The target is a STAS domain-containing protein: MPVLKIGRVLLVSIQTDLDDRAVLDLQEDLSERVVTSGAAGVVIDISALEIVDSFVGRMLATIAAVSRLLGAETVVVGMRPPVAMTLVELGLSLPGVRTALNLERGLVLVRRLSAETE

The starting nanobody, numbered sequentially along its chain: QVQLQESGGGLVQPGGSLRLSCTASESISDIYAMGWYRQISGKERELVARIYLDNGKTDYSDSVKGRFTITRDNTKNTVYLQMNSLKRGDTAVYYCNALATEEDLLELIWGQGTQVTVSS

Co-folded model of the target and the binder:
């Protein structure tokens, strides 16, 4: 799954129908990219997801936790409202994960958060 | 600060009607859904009704389908629960909630609750 770099921000778009292996590979790839690129932020676009389960929710939380330890802020964008309700109902509150309605707002948010940290 | 302002509870006879309202504070951004849960004495909170703010889709618990209707006011961040044909088993504290972003975090935000009592 491609990880795009926009300035100091890494962008990944989660496609529908990811299997468990692809999710784990993405987590590893993102972690390596944060370290090697010196990224200050990660934006994860999940607008393609219509249904989520506990595995995807834990994946998002893990990416955010690892990125934070590496000095990068994480913003999730494009959550469809039923997806957002499912994540909260599964007890996957995404601690420390900021959210925005869409990619444009997410890029603004992550840059603001990164500037505040510096 | 009060994040959800609830109103409309009270005492009503069986077969009667009440209308609850809930208004989200302007400080709550990016509201995804609003709705009501209720807590019947001695039981856990349960979903009553929910409306998703992107497309207006609604969910109802089976116990209230056909009797309760949730609607929204697009201009005021307000949702209403019209409760018709009330039964004694509907007696509960009703809590408005909102799935929203507050300070850039996704949260399920709760109101203080309003008592609805159905009694002759």
């Amino acid at each position: 799954m491609p990880v795009l770099k926009i300035g100091r921000v890494l962008l990944v778009s989660i496609q529908t129908d990811l299997d468990d292996r692809a999710v784990l590979d993405l987590q590893e790839d993102l972690s390596e990219r944060v370290v090697t690129s010196g990224a200050a932020g990660v934006v994860i676009d999940i607008s393609a997801l219509e249904i989520v389960d506990s595995f995807v929710g834990r994946m998002l939380a893990t990416i955010a936790a690892v990125s934070r330890l590496l000095g990068a802020e994480t913003v999730v964008v494009g959550m469809r409202p039923p997806v957002a309700m499912t994540l909260v109902e599964l007890g996957l509150s995404l601690p420390g994960v900021r959210t925005a309605l869409n990619l444009e707002r997410g890029l603004v948010l992550v840059r603001r958060l990164s500037a505040e940290t510096e | 600060q009060v994040q959800l302002q609830e109103s409309g509870g009270g005492l009503v006879q069986p077969g009667g009607s009440l209308r609850l309202s809930c208004t989200a504070s302007e400080s709550i951004s990016d509201i995804y859904a609003m709705g009501w849960y209720r807590q019947i004495s001695g039981k856990e909170r349960e979903l009553v009704a929910r409306i998703y703010l992107d497309n207006g889709k609604t969910d109802y618990s089976d116990s209230v389908k056909g009797r309760f209707t949730i609607t929204r006011d697009n201009t005021k961040n307000t949702v209403y629960l019209q409760m018709n044909s009330l039964k004694r088993g509907d007696t509960a504290v009703y809590y408005c909630n909102a799935l929203a972003t507050e300070e850039d975090l996704l949260e399920l935000i709760w109101g203080q609750g309003t008592q609805v009592t159905v009694s002759s």

All structures and outcomes here are model predictions rather than experimental results.

## Variant 1

Y32D+D54S+E103L was predicted to weaken binding greatly and was dropped. In CDR1, Y32 had rested against target M79, P81 and A84, while D54 in CDR2 met P81 and E103 in CDR3 grazed R98. The variant had no reliable docked structure. Replacing an aromatic ring with a carboxylate beside nonpolar residues seems costly, but the substitutions were not separated.

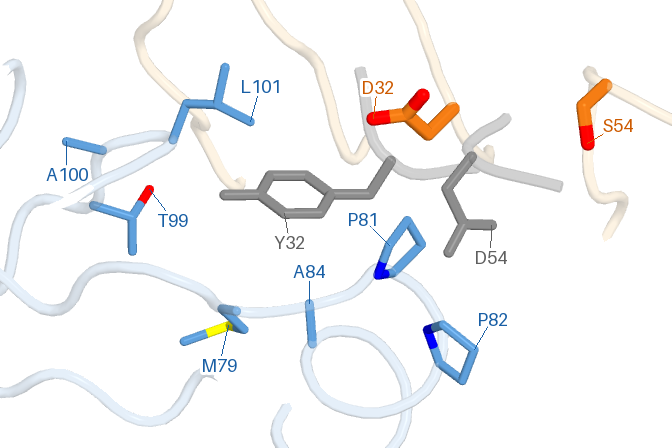
Y32D and D54S near target M79, P81 and A84, with old side chains gray, new ones orange and target residues blue. Throughout, dashed lines are the polar contacts of just the one model drawn; the description keeps to bonds found in a majority of the models.

## Variant 2

With Y52E+D104L+L105R, predicted affinity fell steeply, and the starting design was retained. Y52 had covered target P81 and P82. In CDR3, D104 had paired its backbone with target T99 and formed a salt bridge with R112, and L105 had leaned on R98. No convincing complex emerged. Glutamate facing prolines and arginine facing arginine are both plausible liabilities.

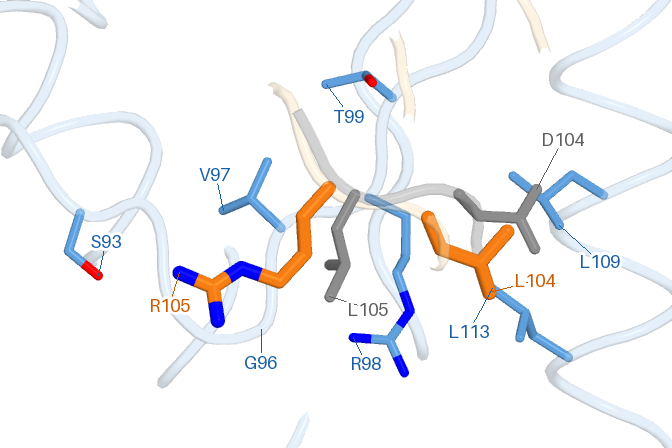
D104L and L105R beside target R98, T99 and L109.

## Variant 3

E103G+L105Q+L106P was predicted to strengthen binding and became the best design so far. Q105 left target R98 to hydrogen-bond with the backbone of L94 and V97, something leucine's side chain cannot do. P106 kept target A84 but gave up M79 and V88, and G103 remained peripheral. Binder D104 lost its salt bridge to target R112 and gained a backbone hydrogen bond to T99, suggesting that CDR3 had settled differently.

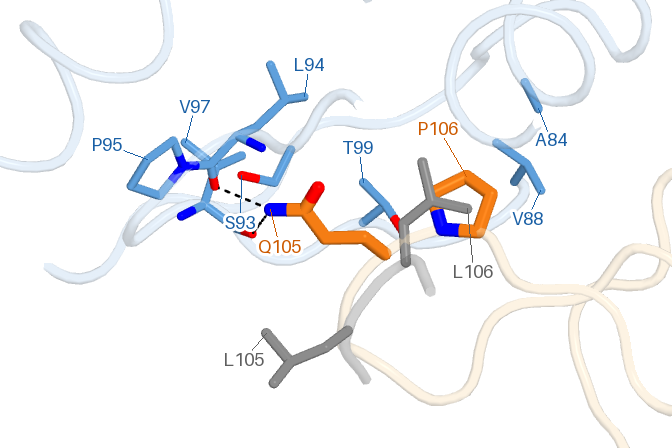
L105Q and L106P near target A84, L94 and V97.

## Variant 4

Predicted binding was weaker after the reversion P106L, so proline stayed. Leucine regained target M79 and V88, and binder D104 recovered its salt bridge to R112. However, D104 lost a hydrogen bond to target T99, and Q105 lost its bond to V97. Proline restricts the backbone, and here it may have mattered more for positioning its neighbours than for its own contacts.

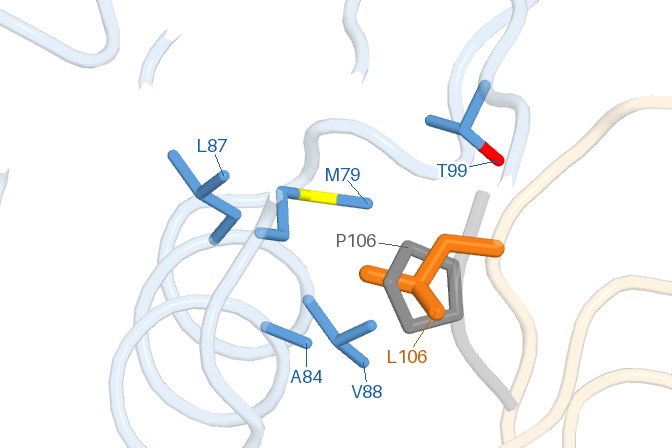
P106L among target M79, A84, V88 and T99.

## Variant 5

L108W left predicted affinity essentially unchanged and was not adopted. At this end of CDR3, leucine had touched target V88, whereas tryptophan lay against M85. Binder Y52 lost target P82, and binder L99 lost V88. The larger ring apparently traded one nonpolar contact for others.

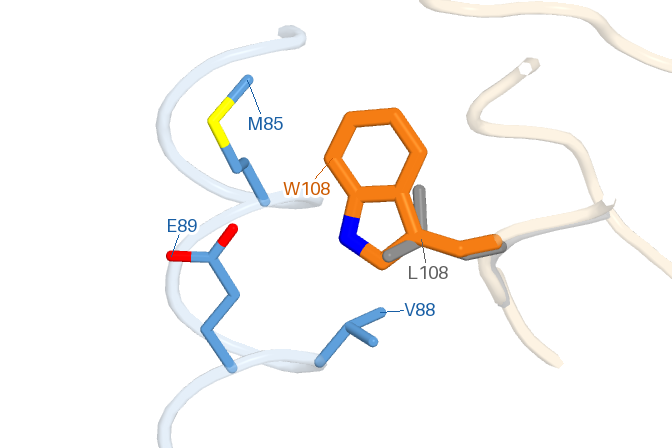
L108W beside target M85, V88 and E89.

## Variant 6

Y32Q+Q105V+E107W was expected to be a much weaker binder and was set aside. Q32 kept only target P81 from the patch tyrosine had covered, and V105 could not hydrogen-bond to the backbone of target L94 and V97. W107, like the glutamate, merely brushed target V88. Binder D30 also lost target L101 and R105. New contacts, including binder Y37 with target E89, evidently did not compensate.

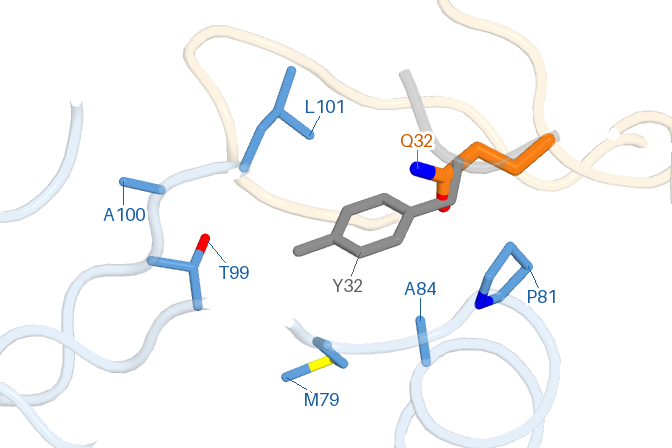
Y32Q facing target M79, P81, A84 and L101.

## Variant 7

Y52I alone caused a large fall in predicted affinity, and tyrosine was kept. Its ring had lain against target P81 and P82, and with isoleucine the binder could not be placed reliably. Aromatic faces stack well on proline rings, so this site probably needs a flat surface, which neither isoleucine nor the earlier glutamate offered.

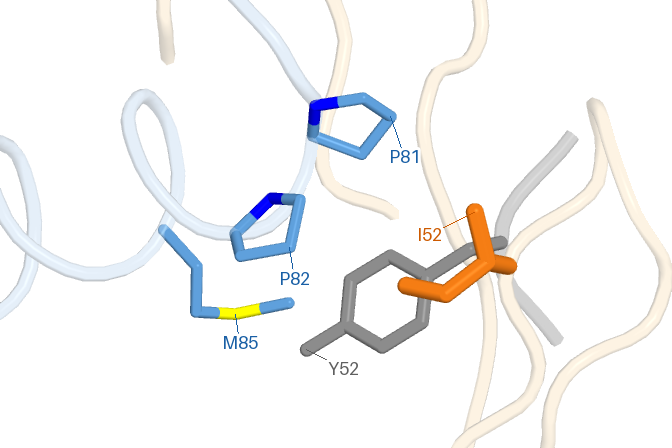
Y52I opposite target P81, P82 and M85.

## Variant 8

Predicted affinity rose with D104G, which was carried forward. The aspartate had by now formed a salt bridge with target R98. Glycine gave that up but preserved the backbone hydrogen bonds to target T99. The useful part of this residue therefore seemed to be its main chain, and glycine may have let the loop adopt that pairing with less strain.

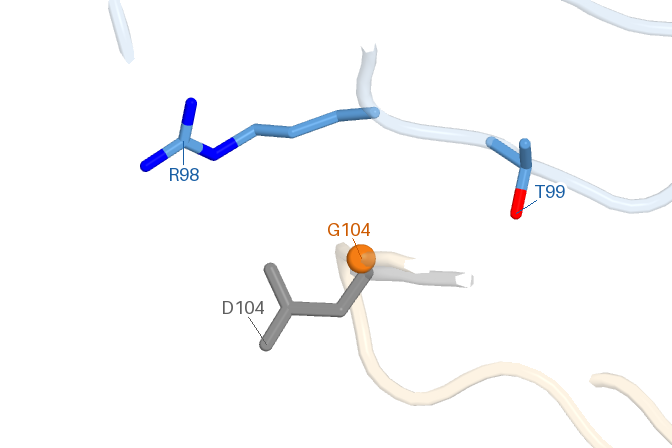
D104G alongside target R98 and T99.

## Variant 9

P106L, now with G104 present, made no appreciable difference to predicted binding, and proline remained. Leucine added target V88 to the A84 contact, but binder T101 lost its hydrogen bond to target T99, and Q105 let go of L94. As before, leucine gained nonpolar contact at its neighbours' expense, though here the effects appeared to cancel.

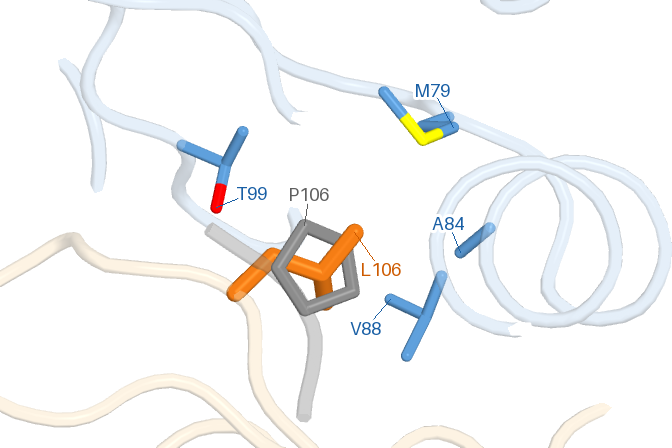
P106L near target M79, A84, V88 and T99.

## Variant 10

R50S was predicted to weaken binding and was not kept. This CDR2 arginine had lain along target M85 and formed a salt bridge with E89, a good use of its long aliphatic stem and charged tip. Serine, presumably too short, made no lasting contact. Binder L99 also lost target V88, and G103 lost its hydrogen bond to R98.

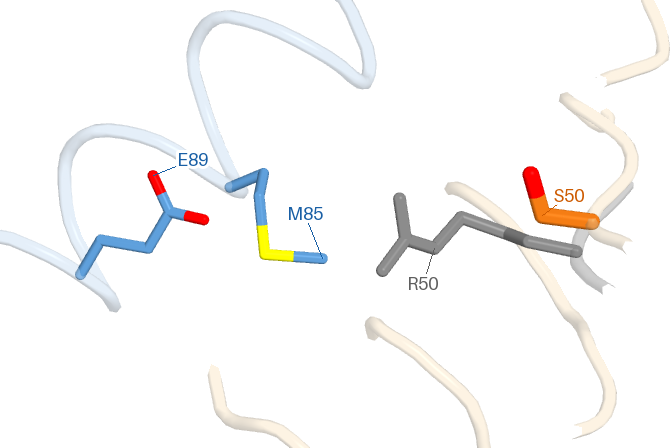
R50S opposite target M85 and E89.

## Variant 11

Predicted binding was far weaker with L99F, so leucine stayed. This CDR3 residue had nestled against target A84, M85 and V88 on one face of a helix. Phenylalanine yielded no dependable complex, which suggests that the space was too tight for a larger, rigid ring.

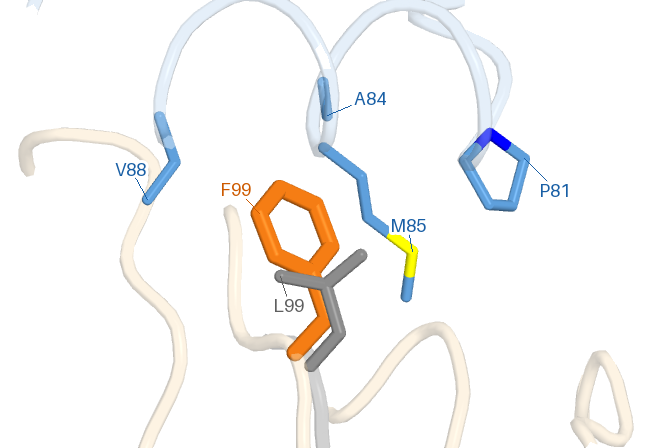
L99F against target A84, M85 and V88.

## Variant 12

G104D+Q105E+P106L sharply lowered predicted affinity and was discarded. The binder shifted, and L106 took over the backbone pairing with target T99 from position 104. D104 formed a salt bridge with target R112, while E105 abandoned L94 and V97 for one with R98. In CDR1, D30 lost target L101 and Y32 lost M79. The added charge pairs apparently could not make up for the displaced loops.

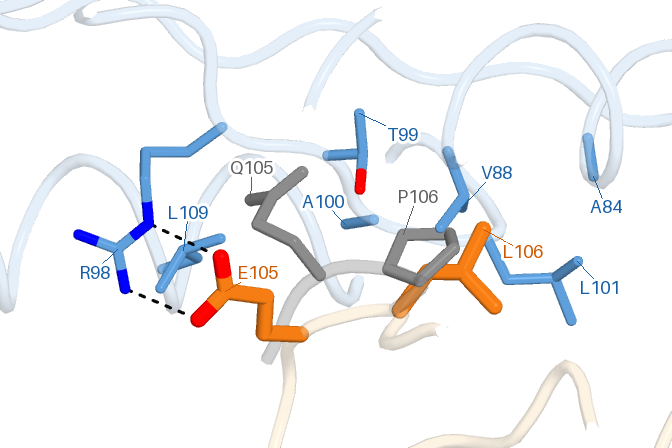
Q105E and P106L near target R98, T99 and A100, with the old binder laid onto the new pose.

## Variant 13

D54G+T101A+G103A was predicted to weaken binding severely and went no further. G54 no longer reached target P81, A101 lacked the hydroxyl that could bond to target T99, and A103 lost glycine's backbone hydrogen bond to target R98. CDR1 contacts loosened too. Any of these losses could have contributed.

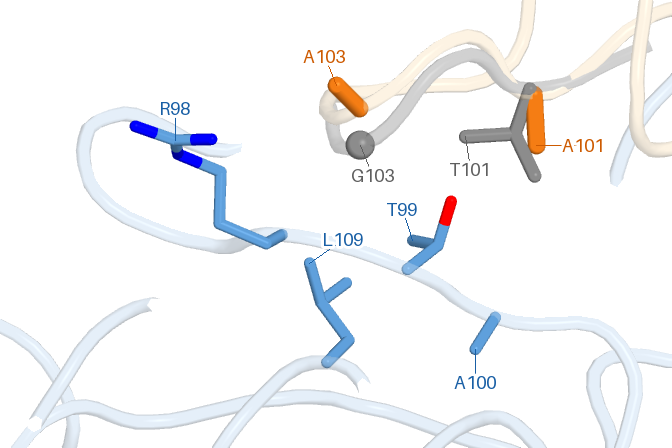
T101A and G103A beside target R98, T99 and A100.

## Variant 14

With P106A, predicted affinity dropped a long way, and proline was again retained. Proline had sat against target A84, whereas alanine, in a different binding pose, touched P81 and paired its backbone with M79. Alanine has neither proline's rigidity nor leucine's bulk, so perhaps this position needs one or the other to seat the loop.

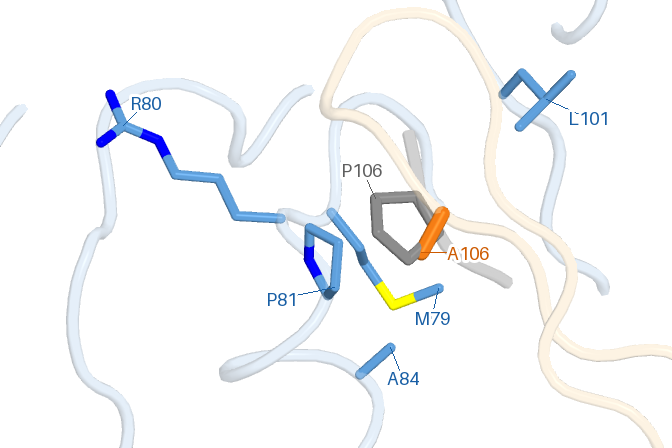
P106A near target M79, P81 and A84, with the old binder laid onto the new pose.

## Variant 15

I31L, in CDR1, was expected to be a stronger binder and became the best design so far. Isoleucine had only skimmed target L101, leucine made no persistent contact, and neighbouring D30 lost its hold on L101. The contacts do not explain the gain, although an effect on loop shape is possible.

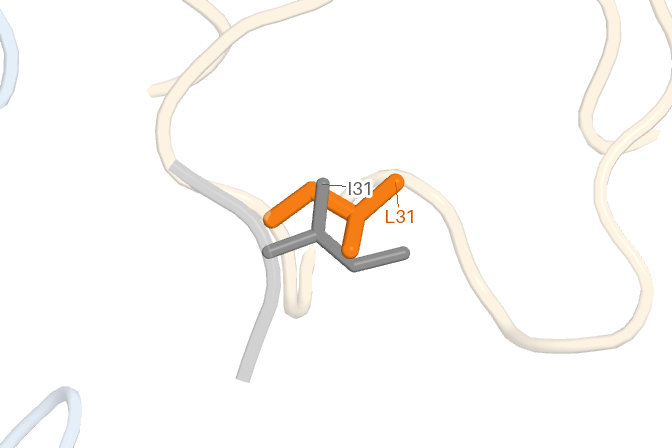
I31L, with no target residue close enough to be drawn.

## Variant 16

R50P made predicted binding much weaker and was rejected. Like serine, proline lost arginine's contacts with target M85 and E89. Binder T101 also lost its hydrogen bond to target T99, and Q105 lost L94. Proline may additionally have distorted the binder's strand, which would account for the heavier penalty.

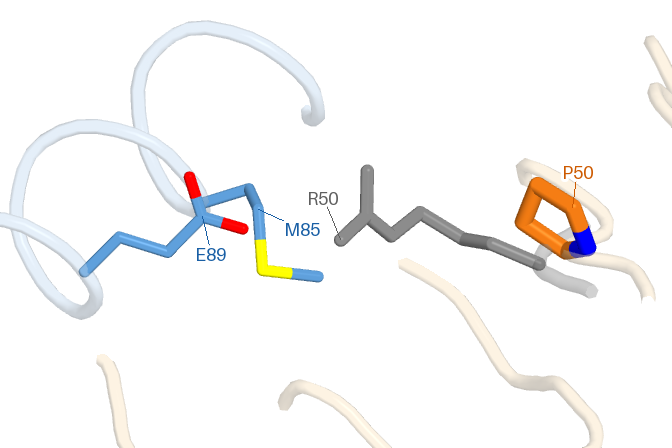
R50P opposite target M85 and E89.

## The final design

Variant 15 was the best overall, carrying I31L+E103G+D104G+L105Q+L106P. Its predicted binding was far stronger than the starting design's, with moderate confidence in the modelled interface.

Its sequence: QVQLQESGGGLVQPGGSLRLSCTASESISDLYAMGWYRQISGKERELVARIYLDNGKTDYSDSVKGRFTITRDNTKNTVYLQMNSLKRGDTAVYYCNALATEGGQPELIWGQGTQVTVSS

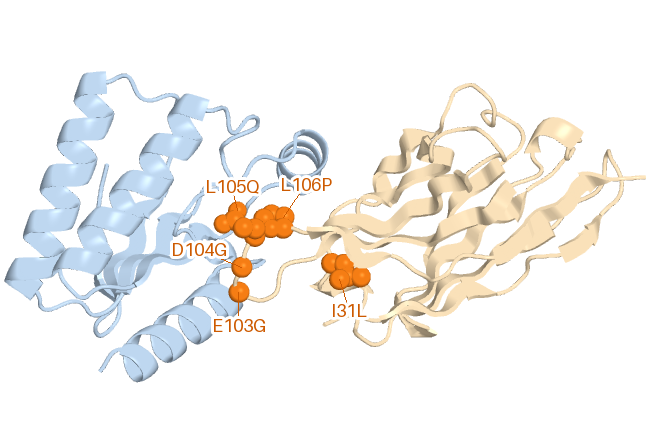
The whole final complex, with the target pale blue, the binder pale orange and side chains that differ from the start as orange spheres.

On the target's helical patch from P81 to E89, the predictions favored closely fitted side chains. Binder position 52 wanted an aromatic ring over target P81 and P82, position 99 a leucine against A84, M85 and V88, and position 50 an arginine reaching across M85 to E89. Y32 covered target P81, A84 and L101, although it was only changed alongside other residues.

Along the target's L94 to T99 stretch, the predictions favored hydrogen bonding, much of it through backbone. Glycine suited binder position 104 opposite target T99, with proline at 106 probably steadying the loop. T101, G103 and Q105 supplied further bonds, though their individual contributions were not isolated. Leucine was preferred at binder position 31 for unclear reasons.

The predictions argued against shortening binder R50, replacing Y52 with isoleucine, enlarging L99 to phenylalanine or putting alanine at 106. Extra bulk at 108 brought no benefit, and acidic CDR3 residues were not rewarded for their salt bridges to the target's arginines.